The target was a DUF1805 domain-containing protein from a Bdellovibrionales bacterium, or possibly one domain of it: MTLNGYEKMRLDLAMPLLIIRGKRGFVSNPYMNASVCSRKTKEACAIVAGEIHSHHEMIEAKVIEVSDTARALGVRVGMTGGEALARFK

The starting binder was a nanobody (VHH): QVQLQESGGGLVQAGGSLRLSCAASGTIDGILLMGWYRQAPGKQREWVAGIILDEDLEYADFVKGRFTISRDNAKNTVFLQMNSLKPEDTAVYYCNRRDLGVPSSDVPWGKGTQVTVSS

Structure prediction before any mutation:
């Protein structure tokens, strides 16, 4: 975990897979969708708009999908990734 | 509310160096992002370099290797050391800081500091 309890992850596929994980949930680009989090893992996740290449862009990107658990934590479509991360601290 | 003040810009010949400073004041509750953007006349504001998640450095591809981001120990000031400057680096440089829990609409932009690189 980082000093703020967040962990960033990057896998350099043809488009990078980008994740920032907090203690209560995570933000990802659209290699996955929020329904997997809702149906399979019950995790809080938020998916941000998909043409990002770095974690700073993820913090500023628009949330486009929200899992059920993330919605229960107050995350909504239209927030930034950074606003979603505040709910996942 | 966080207030930002950029300084360190100026006129420099190609190949020269400048060091930009961004001082932040106000209440701080964890740093999601603190760093530099630039905007040349007629162009969109673009990311240059910064600190995310309180410790991680990210550089735009176009400045990697020429610029170095750093901060003081109090974490209230971020520096951009700019070496090997090119005329295309000419722009107004803005710093920005996003704190944990602060909505993006409430994040202030400073007035910026002009960097002009002559050929």
């Amino acid at each position: 975990m980082t000093l703020n309890g967040y962990e960033k992850m990057r896998l350099d596929l043809a488009m990078p897979l980008l994740i920032i994980r907090g203690k209560r949930g995570f933000v990802s680009n659209p290699y996955m969708n929020a329904s997997v989090c809702s149906r399979k893992t019950k995790e809080a996740c938020a998916i941000v708009a998909g043409e990002i290449h770095s974690h700073h862009e993820m913090i500023e990107a628009k949330v486009i999908e929200v899992s059920d658990t993330a919605r229960a934590l107050g995350v909504r479509v239209g927030m930034t990734g950074g606003e979603a991360l505040a709910r996942f601290k | 509310q966080v207030q930002l003040q950029e300084s360190g810009g100026g006129l420099v010949q190609a190949g020269g160096s400048l060091r930009l400073s961004c001082a932040a004041s106000g209440t701080i509750d964890g740093i999601l992002l603190m760093g530099w953007y630039r905007q040349a006349p007629g162009k969109q504001r673009e990311w240059v370099a910064g600190i995310i998640l309180d410790e991680d450095l990210e550089y735009a591809d176009f400045v990697k290797g020429r610029f170095t981001i750093s901060r003081d120990n109090a974490k209230n000031t971020v520096f951009l050391q700019m070496n090997s400057l090119k005329p295309e680096d000419t722009a107004v440089y803005y710093c920005n800081r996003r704190d944990l829990g602060v909505p993006s609409s409430d994040v202030p932009w400073g007035k910026g500091t002009q960097v002009t690189v002559s050929s």

The site combined the target's N-terminal segment with helices carrying His55, His56, Ile59 and Glu60, and Gly82, Glu83 and Ala86. The binder's CDR2 loop lay around target Leu3, Lys8 and His56, CDR1 covered Ile59, and CDR3 reached Tyr6, Glu83 and Ala86. Numbering is sequential along each chain and follows no antibody scheme. All structures and binding effects were computed, and none was measured experimentally. Each step mutated the best binder so far, termed the parent sequence.

## Step 1: Position 96

The CDR3 mutation p.Asn96Ile outperformed the starting design in silico and was carried forward. Asparagine had made no consistent target contact, whereas isoleucine rested against target Glu60. That glutamate also exchanged a hydrogen bond from binder Tyr37 for a salt bridge with binder Arg98, so the benefit may have been partly indirect. Elsewhere, the backbone of binder Ile31 bonded to target Asn4, while binder Ile52 lost some packing.

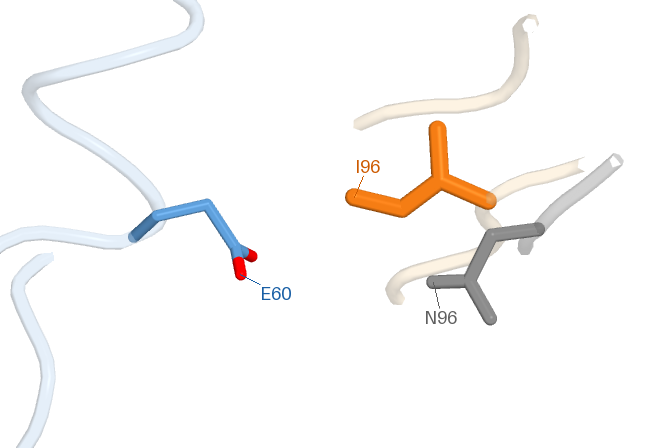
The p.Asn96Ile site, with the old side chain in gray, the new one in orange and target Glu60 in blue. The close-ups each come from a single predicted structure, whose polar contacts are dashed; only those that persist from model to model count as bonds in the text.

## Step 2: Position 58

With p.Glu58Thr in CDR2, the modelled interface deteriorated sharply. Glutamate had hydrogen-bonded to the backbone of target His55 and His56 and to the His56 side chain. Threonine only grazed His56, probably lacking the reach and the carboxylate needed for those bonds.

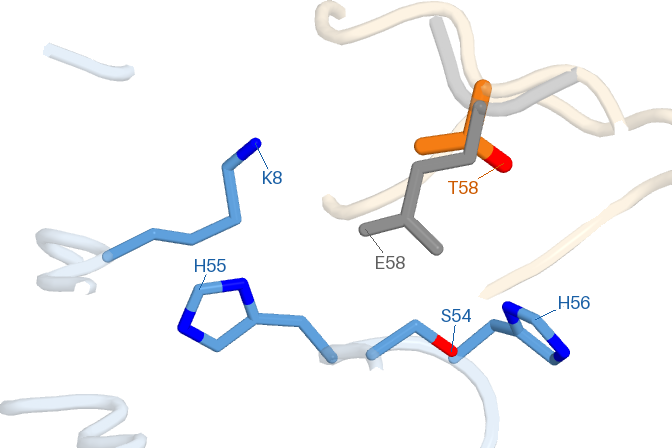
Mutation p.Glu58Thr beside target Lys8, Ser54, His55 and His56.

## Step 3: Position 54

The CDR2 mutation p.Asp54Gln was predicted to be harmless but offered no gain, and the parent sequence stood. Both side chains lay against target Leu3, suggesting that this contact needed no negative charge. Binder Leu53 lost contact with target Ile20 at no evident cost.

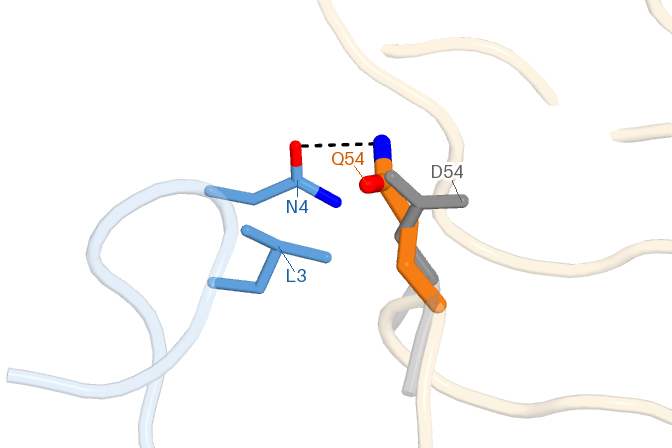
Mutation p.Asp54Gln with target Leu3 and Asn4.

## Step 4: Position 55

The p.Glu55Ser variant ranked better and became the parent sequence. Glutamate had only brushed target Thr2 and Leu3, whereas serine settled against Met1. Nearby, binder Leu53 gained a backbone-to-backbone hydrogen bond with target Leu3, suggesting that the smaller residue let CDR2 fit the N-terminal segment more closely. Binder Asp29 and Glu58 formed salt bridges with target Lys89 and Lys8, respectively, although the bond to target Asn4 disappeared.

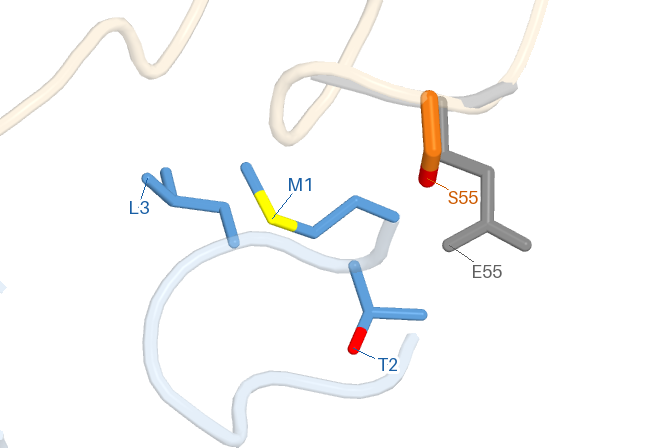
Mutation p.Glu55Ser near target Met1, Thr2 and Leu3.

## Step 5: Positions 54 and 104

The modelled interface improved with p.Asp54Gln/p.Ser104Thr, and both mutations were retained. Binder Gln54 preserved the contact with target Leu3. In CDR3, Thr104 kept serine's backbone hydrogen bond to target Glu83 and added one from its side chain, perhaps because branching oriented the hydroxyl. Threonine was the likelier contributor, since p.Asp54Gln alone had been neutral, albeit in an earlier parent sequence. Binder Leu33 and Ser55 also gained contacts with target Glu60 and Thr2, respectively, while the salt bridge to target Lys8 lapsed.

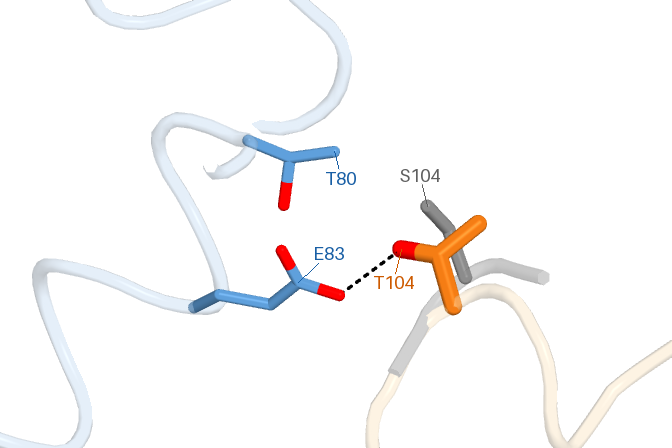
Mutation p.Ser104Thr with target Thr80 and Glu83.

## Step 6: Position 55

Introducing p.Ser55Pro made the modelled interaction much weaker. Proline gave up serine's contact with target Thr2, and the backbone bond between binder Leu53 and target Leu3 was lost. Its ring may have forced an unsuitable CDR2 shape, which a new salt bridge from binder Asp56 to target Lys8 did not offset.

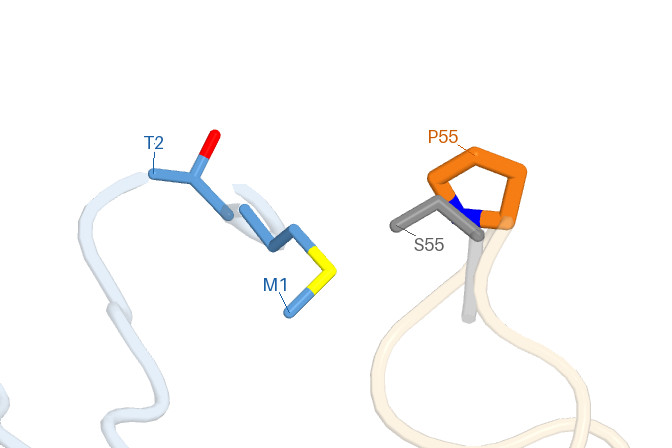
Mutation p.Ser55Pro beside target Met1 and Thr2.

## Step 7: Position 103

In CDR3, p.Pro103Phe ranked far worse than the parent sequence. Phenylalanine leaned on target Glu83, which proline had scarcely reached, but the binder lost its salt bridge to target Lys89, its backbone bond to Leu3 and its contact with Thr2. The extra local packing apparently came at the expense of the wider fit.

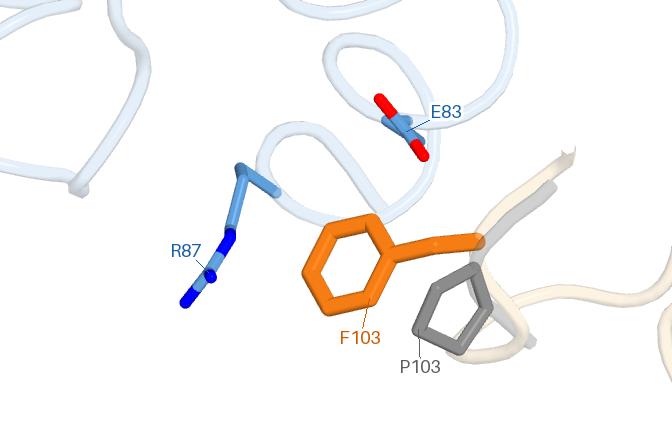
Mutation p.Pro103Phe with target Glu83 and Arg87.

## Step 8: Position 52

The CDR2 mutation p.Ile52Asn was predicted to be very harmful. Isoleucine had provided a nonpolar surface against target His56, which a polar amide might replace poorly. The variant could not be placed reliably on the target, so no new contacts were available to support this explanation.

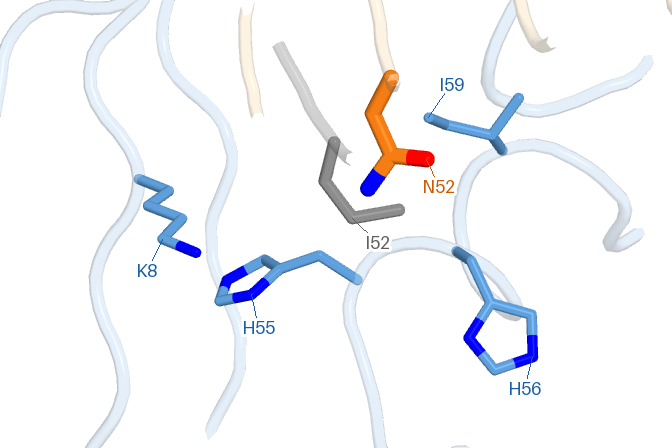
Mutation p.Ile52Asn among target Lys8, His55, His56 and Ile59.

## Step 9: Positions 55 and 104

The pair p.Ser55Tyr/p.Thr104Glu greatly underperformed in silico. Binder Tyr55 lay against target Leu3 instead of Thr2, while binder Leu53 lost both its packing and its backbone bond with Leu3. Binder Glu104 kept the backbone bond to target Glu83 and reached Thr80, but brought negative charge close to target Glu60 and Glu83. Crowding in CDR2, charge repulsion or both could have been responsible.

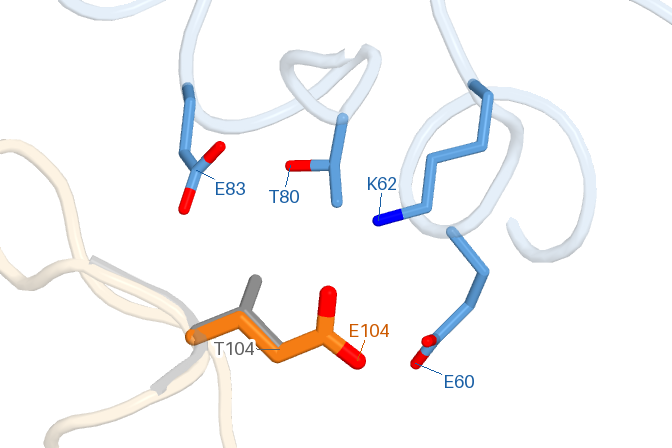
Mutation p.Thr104Glu with target Glu60, Lys62, Thr80 and Glu83.

## Step 10: Position 104

With p.Thr104Lys, the ranking stayed about the same, and the mutation was not adopted. Lysine retained the backbone bond to target Glu83, contacted Thr80 and formed a salt bridge with Glu60. These gains suited the acidic patch but may have been balanced by losing threonine's side-chain bond and the contact between binder Leu33 and target Glu60.

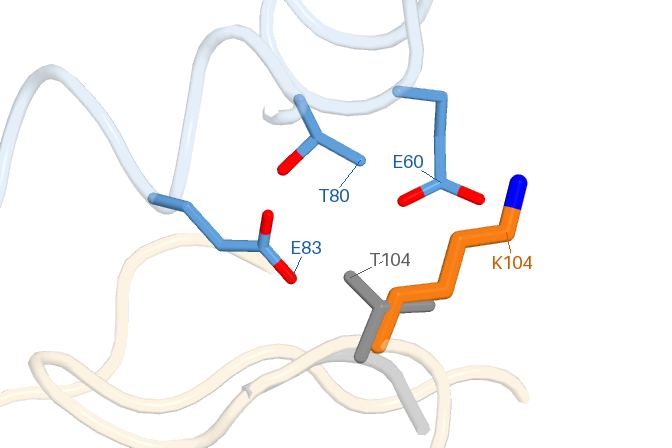
Mutation p.Thr104Lys near target Glu60, Thr80 and Glu83.

## Step 11: Position 103

The modelled interface deteriorated markedly with p.Pro103Gly. Proline's marginal contact with target Glu83 vanished, as did the salt bridge to target Lys89 and binder Leu53's hold on target Leu3. Because flexible glycine and bulky phenylalanine caused similar distant losses, proline probably mattered by constraining CDR3.

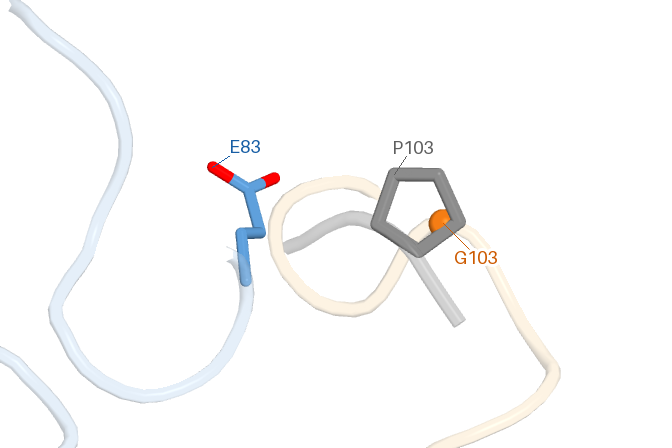
Mutation p.Pro103Gly beside target Glu83.

## Step 12: Position 56

The CDR2 variant p.Asp56Glu ranked worse. Glutamate maintained aspartate's contact with target Lys8 and added a salt bridge to it, but binder Leu53 came away from target Tyr6. The ion pair may have been worth less than the packing that was lost.

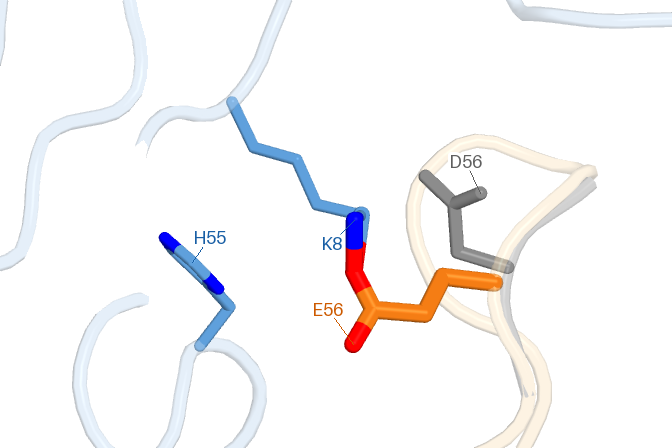
Mutation p.Asp56Glu with target Lys8 and His55.

## Step 13: Positions 32 and 33

In CDR1, p.Leu32Pro/p.Leu33Met made the modelled interaction far weaker. Proline lost leucine's contact with target Gly82, while methionine kept target Ile59 and Glu60 and extended to His56. Despite further gains along that helix, binder Leu53 and Ser55 disengaged from target Leu3 and Thr2. Proline may have distorted the loop, but the effects of the two mutations could not be separated.

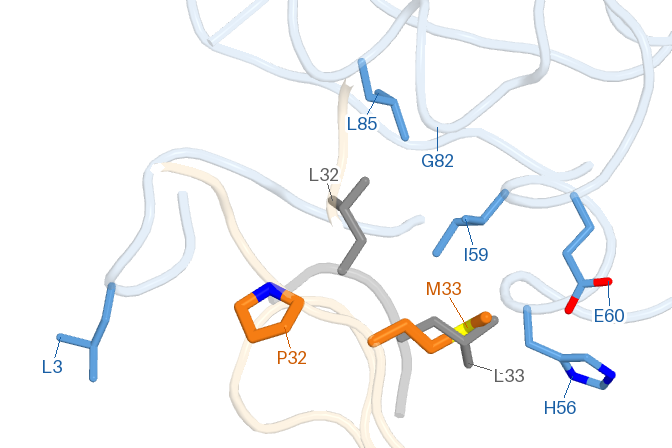
Mutations p.Leu32Pro/p.Leu33Met among target Leu3, His56, Ile59, Glu60, Gly82 and Leu85.

## Step 14: Position 98

The CDR3 mutation p.Arg98Gln underperformed in silico by a wide margin. Arginine had lain along target Ile59 and Glu60, forming a salt bridge with the latter, whereas the shorter, neutral glutamine merely skimmed Ile59 and Thr80. The salt bridge to target Lys89 also disappeared. Binder Tyr37 regained its hydrogen bond to Glu60, apparently a poor substitute for a charged partner.

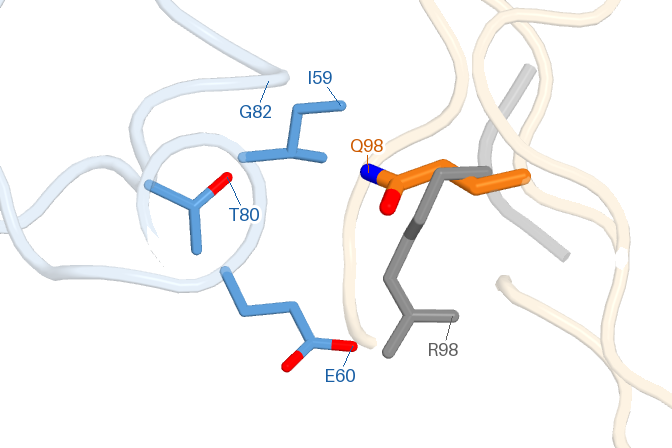
Mutation p.Arg98Gln with target Ile59, Glu60, Thr80 and Gly82.

## Step 15: Position 29

In CDR1, p.Asp29Ala was predicted to be harmful. Alanine removed the salt bridge to target Lys89 and made no lasting contact of its own. No other contacts changed, which suggested that the charge pair itself contributed.

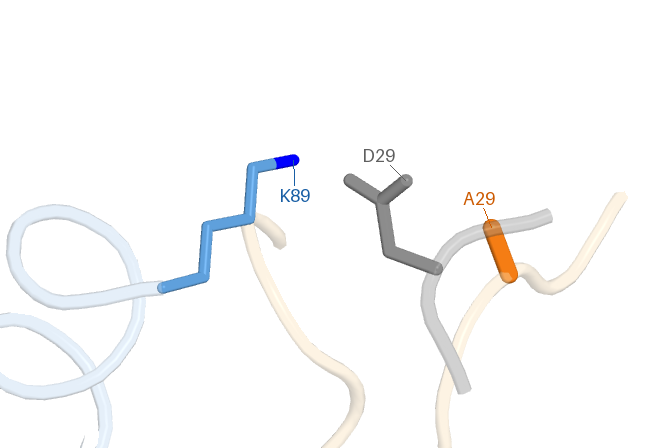
Mutation p.Asp29Ala beside target Lys89.

## Step 16: Position 54

The p.Gln54Arg variant ranked far worse. Glutamine had rested against target Leu3, but arginine hardly met it. The binder also lost its backbone bond to Leu3, its contact with target Thr2 and its salt bridge to target Lys89. Since aspartate and glutamine had both been tolerated, arginine's length or positive charge was a plausible cause.

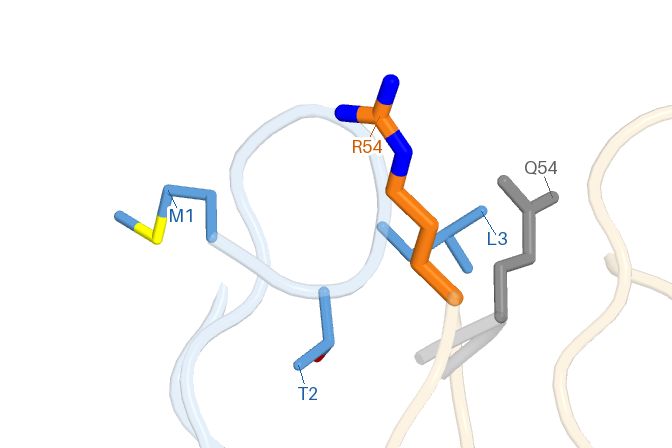
Mutation p.Gln54Arg near target Met1, Thr2 and Leu3.

## Step 17: Position 103

The modelled interaction became much weaker with p.Pro103Val. Valine, like proline, made only glancing contact with target Glu83, so local contacts did not explain the result. CDR2 lost packing against target Ile20 and Thr2, again consistent with an indirect, conformational role for proline.

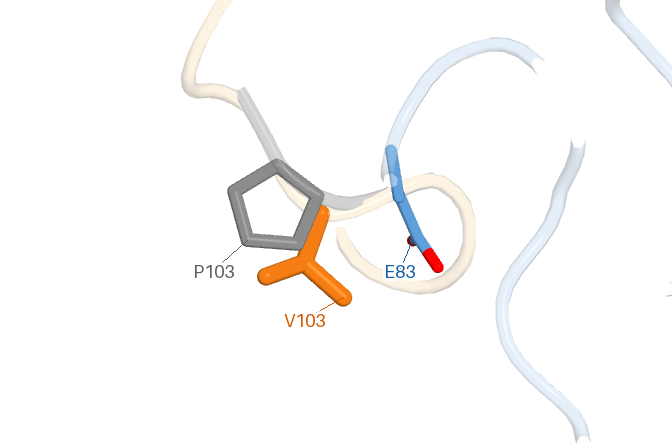
Mutation p.Pro103Val with target Glu83.

## Step 18: Position 56

The mutation p.Asp56Ser was predicted to be harmless, ranking about level with the parent sequence, and was not retained. Serine lay against target Lys8 as aspartate had, implying that negative charge was dispensable here.

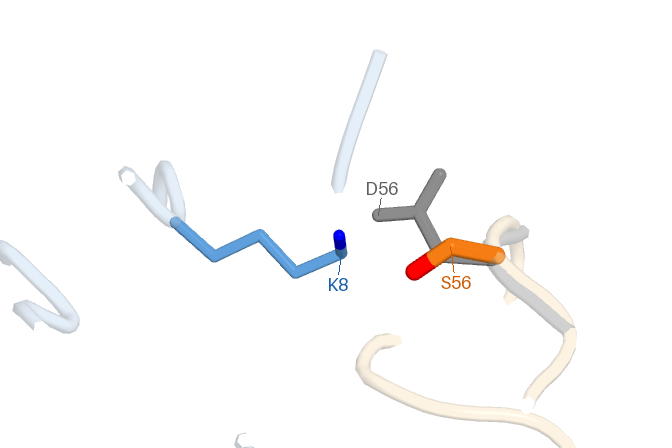
Mutation p.Asp56Ser beside target Lys8.

## Step 19: Positions 33 and 100

The combination p.Leu33Arg/p.Leu100Arg ranked far worse. Binder Leu33 had covered target Ile59 and Glu60, and binder Leu100 had sat against target Tyr6 and Ala86. Long, charged side chains probably suited these largely nonpolar contacts poorly, but the variant's position on the target was uncertain, and neither mutation was tested alone.

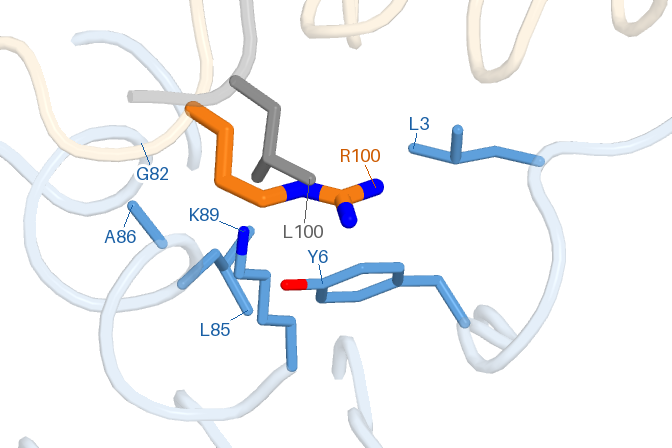
Mutation p.Leu100Arg, overlaid on the parent sequence's pose, with target Leu3, Tyr6, Gly82, Leu85, Ala86 and Lys89.

## The resulting design and the target's preferences

The best design, reached in step 5, carried p.Asp54Gln/p.Glu55Ser/p.Asn96Ile/p.Ser104Thr. It ranked far better than the starting binder, and its interface was predicted with confidence.

Its sequence was: QVQLQESGGGLVQAGGSLRLSCAASGTIDGILLMGWYRQAPGKQREWVAGIILQSDLEYADFVKGRFTISRDNAKNTVFLQMNSLKPEDTAVYYCIRRDLGVPTSDVPWGKGTQVTVSS

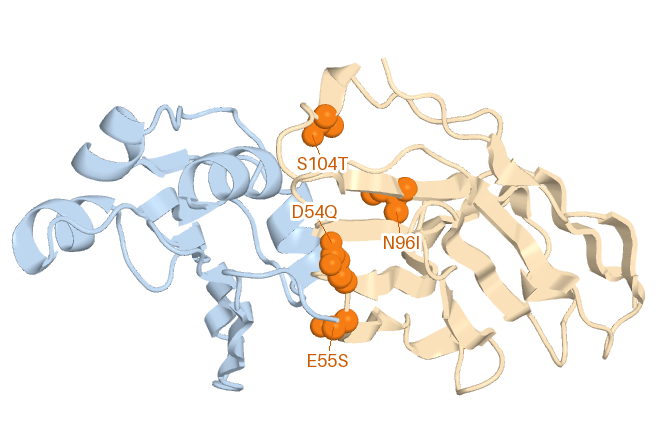
The whole final complex, with the target in pale blue, the binder in pale orange and side chains differing from the start as orange spheres.

Along the target's helices, the predictions favored nonpolar binder residues at positions 32, 33, 52, 96 and 100, although 32, 33 and 100 were changed only in pairs. They also favored specific polar partners: binder Glu58 for target His55 and His56, binder Arg98 for target Glu60, and binder Asp29 for target Lys89. Threonine or lysine at binder position 104 suited the acidic surface around target Glu83.

At the target's N-terminal segment, the preferred arrangement kept binder Leu53 closely packed and backbone-bonded to target Leu3, with glutamine or aspartate at binder position 54, serine at 55, and aspartate or serine at 56. The predictions argued against proline at 55, arginine at 54, glutamate at 56 and, less certainly, an acidic residue at 104. They also favored keeping binder Pro103, which made little target contact yet ranked far above every replacement tried.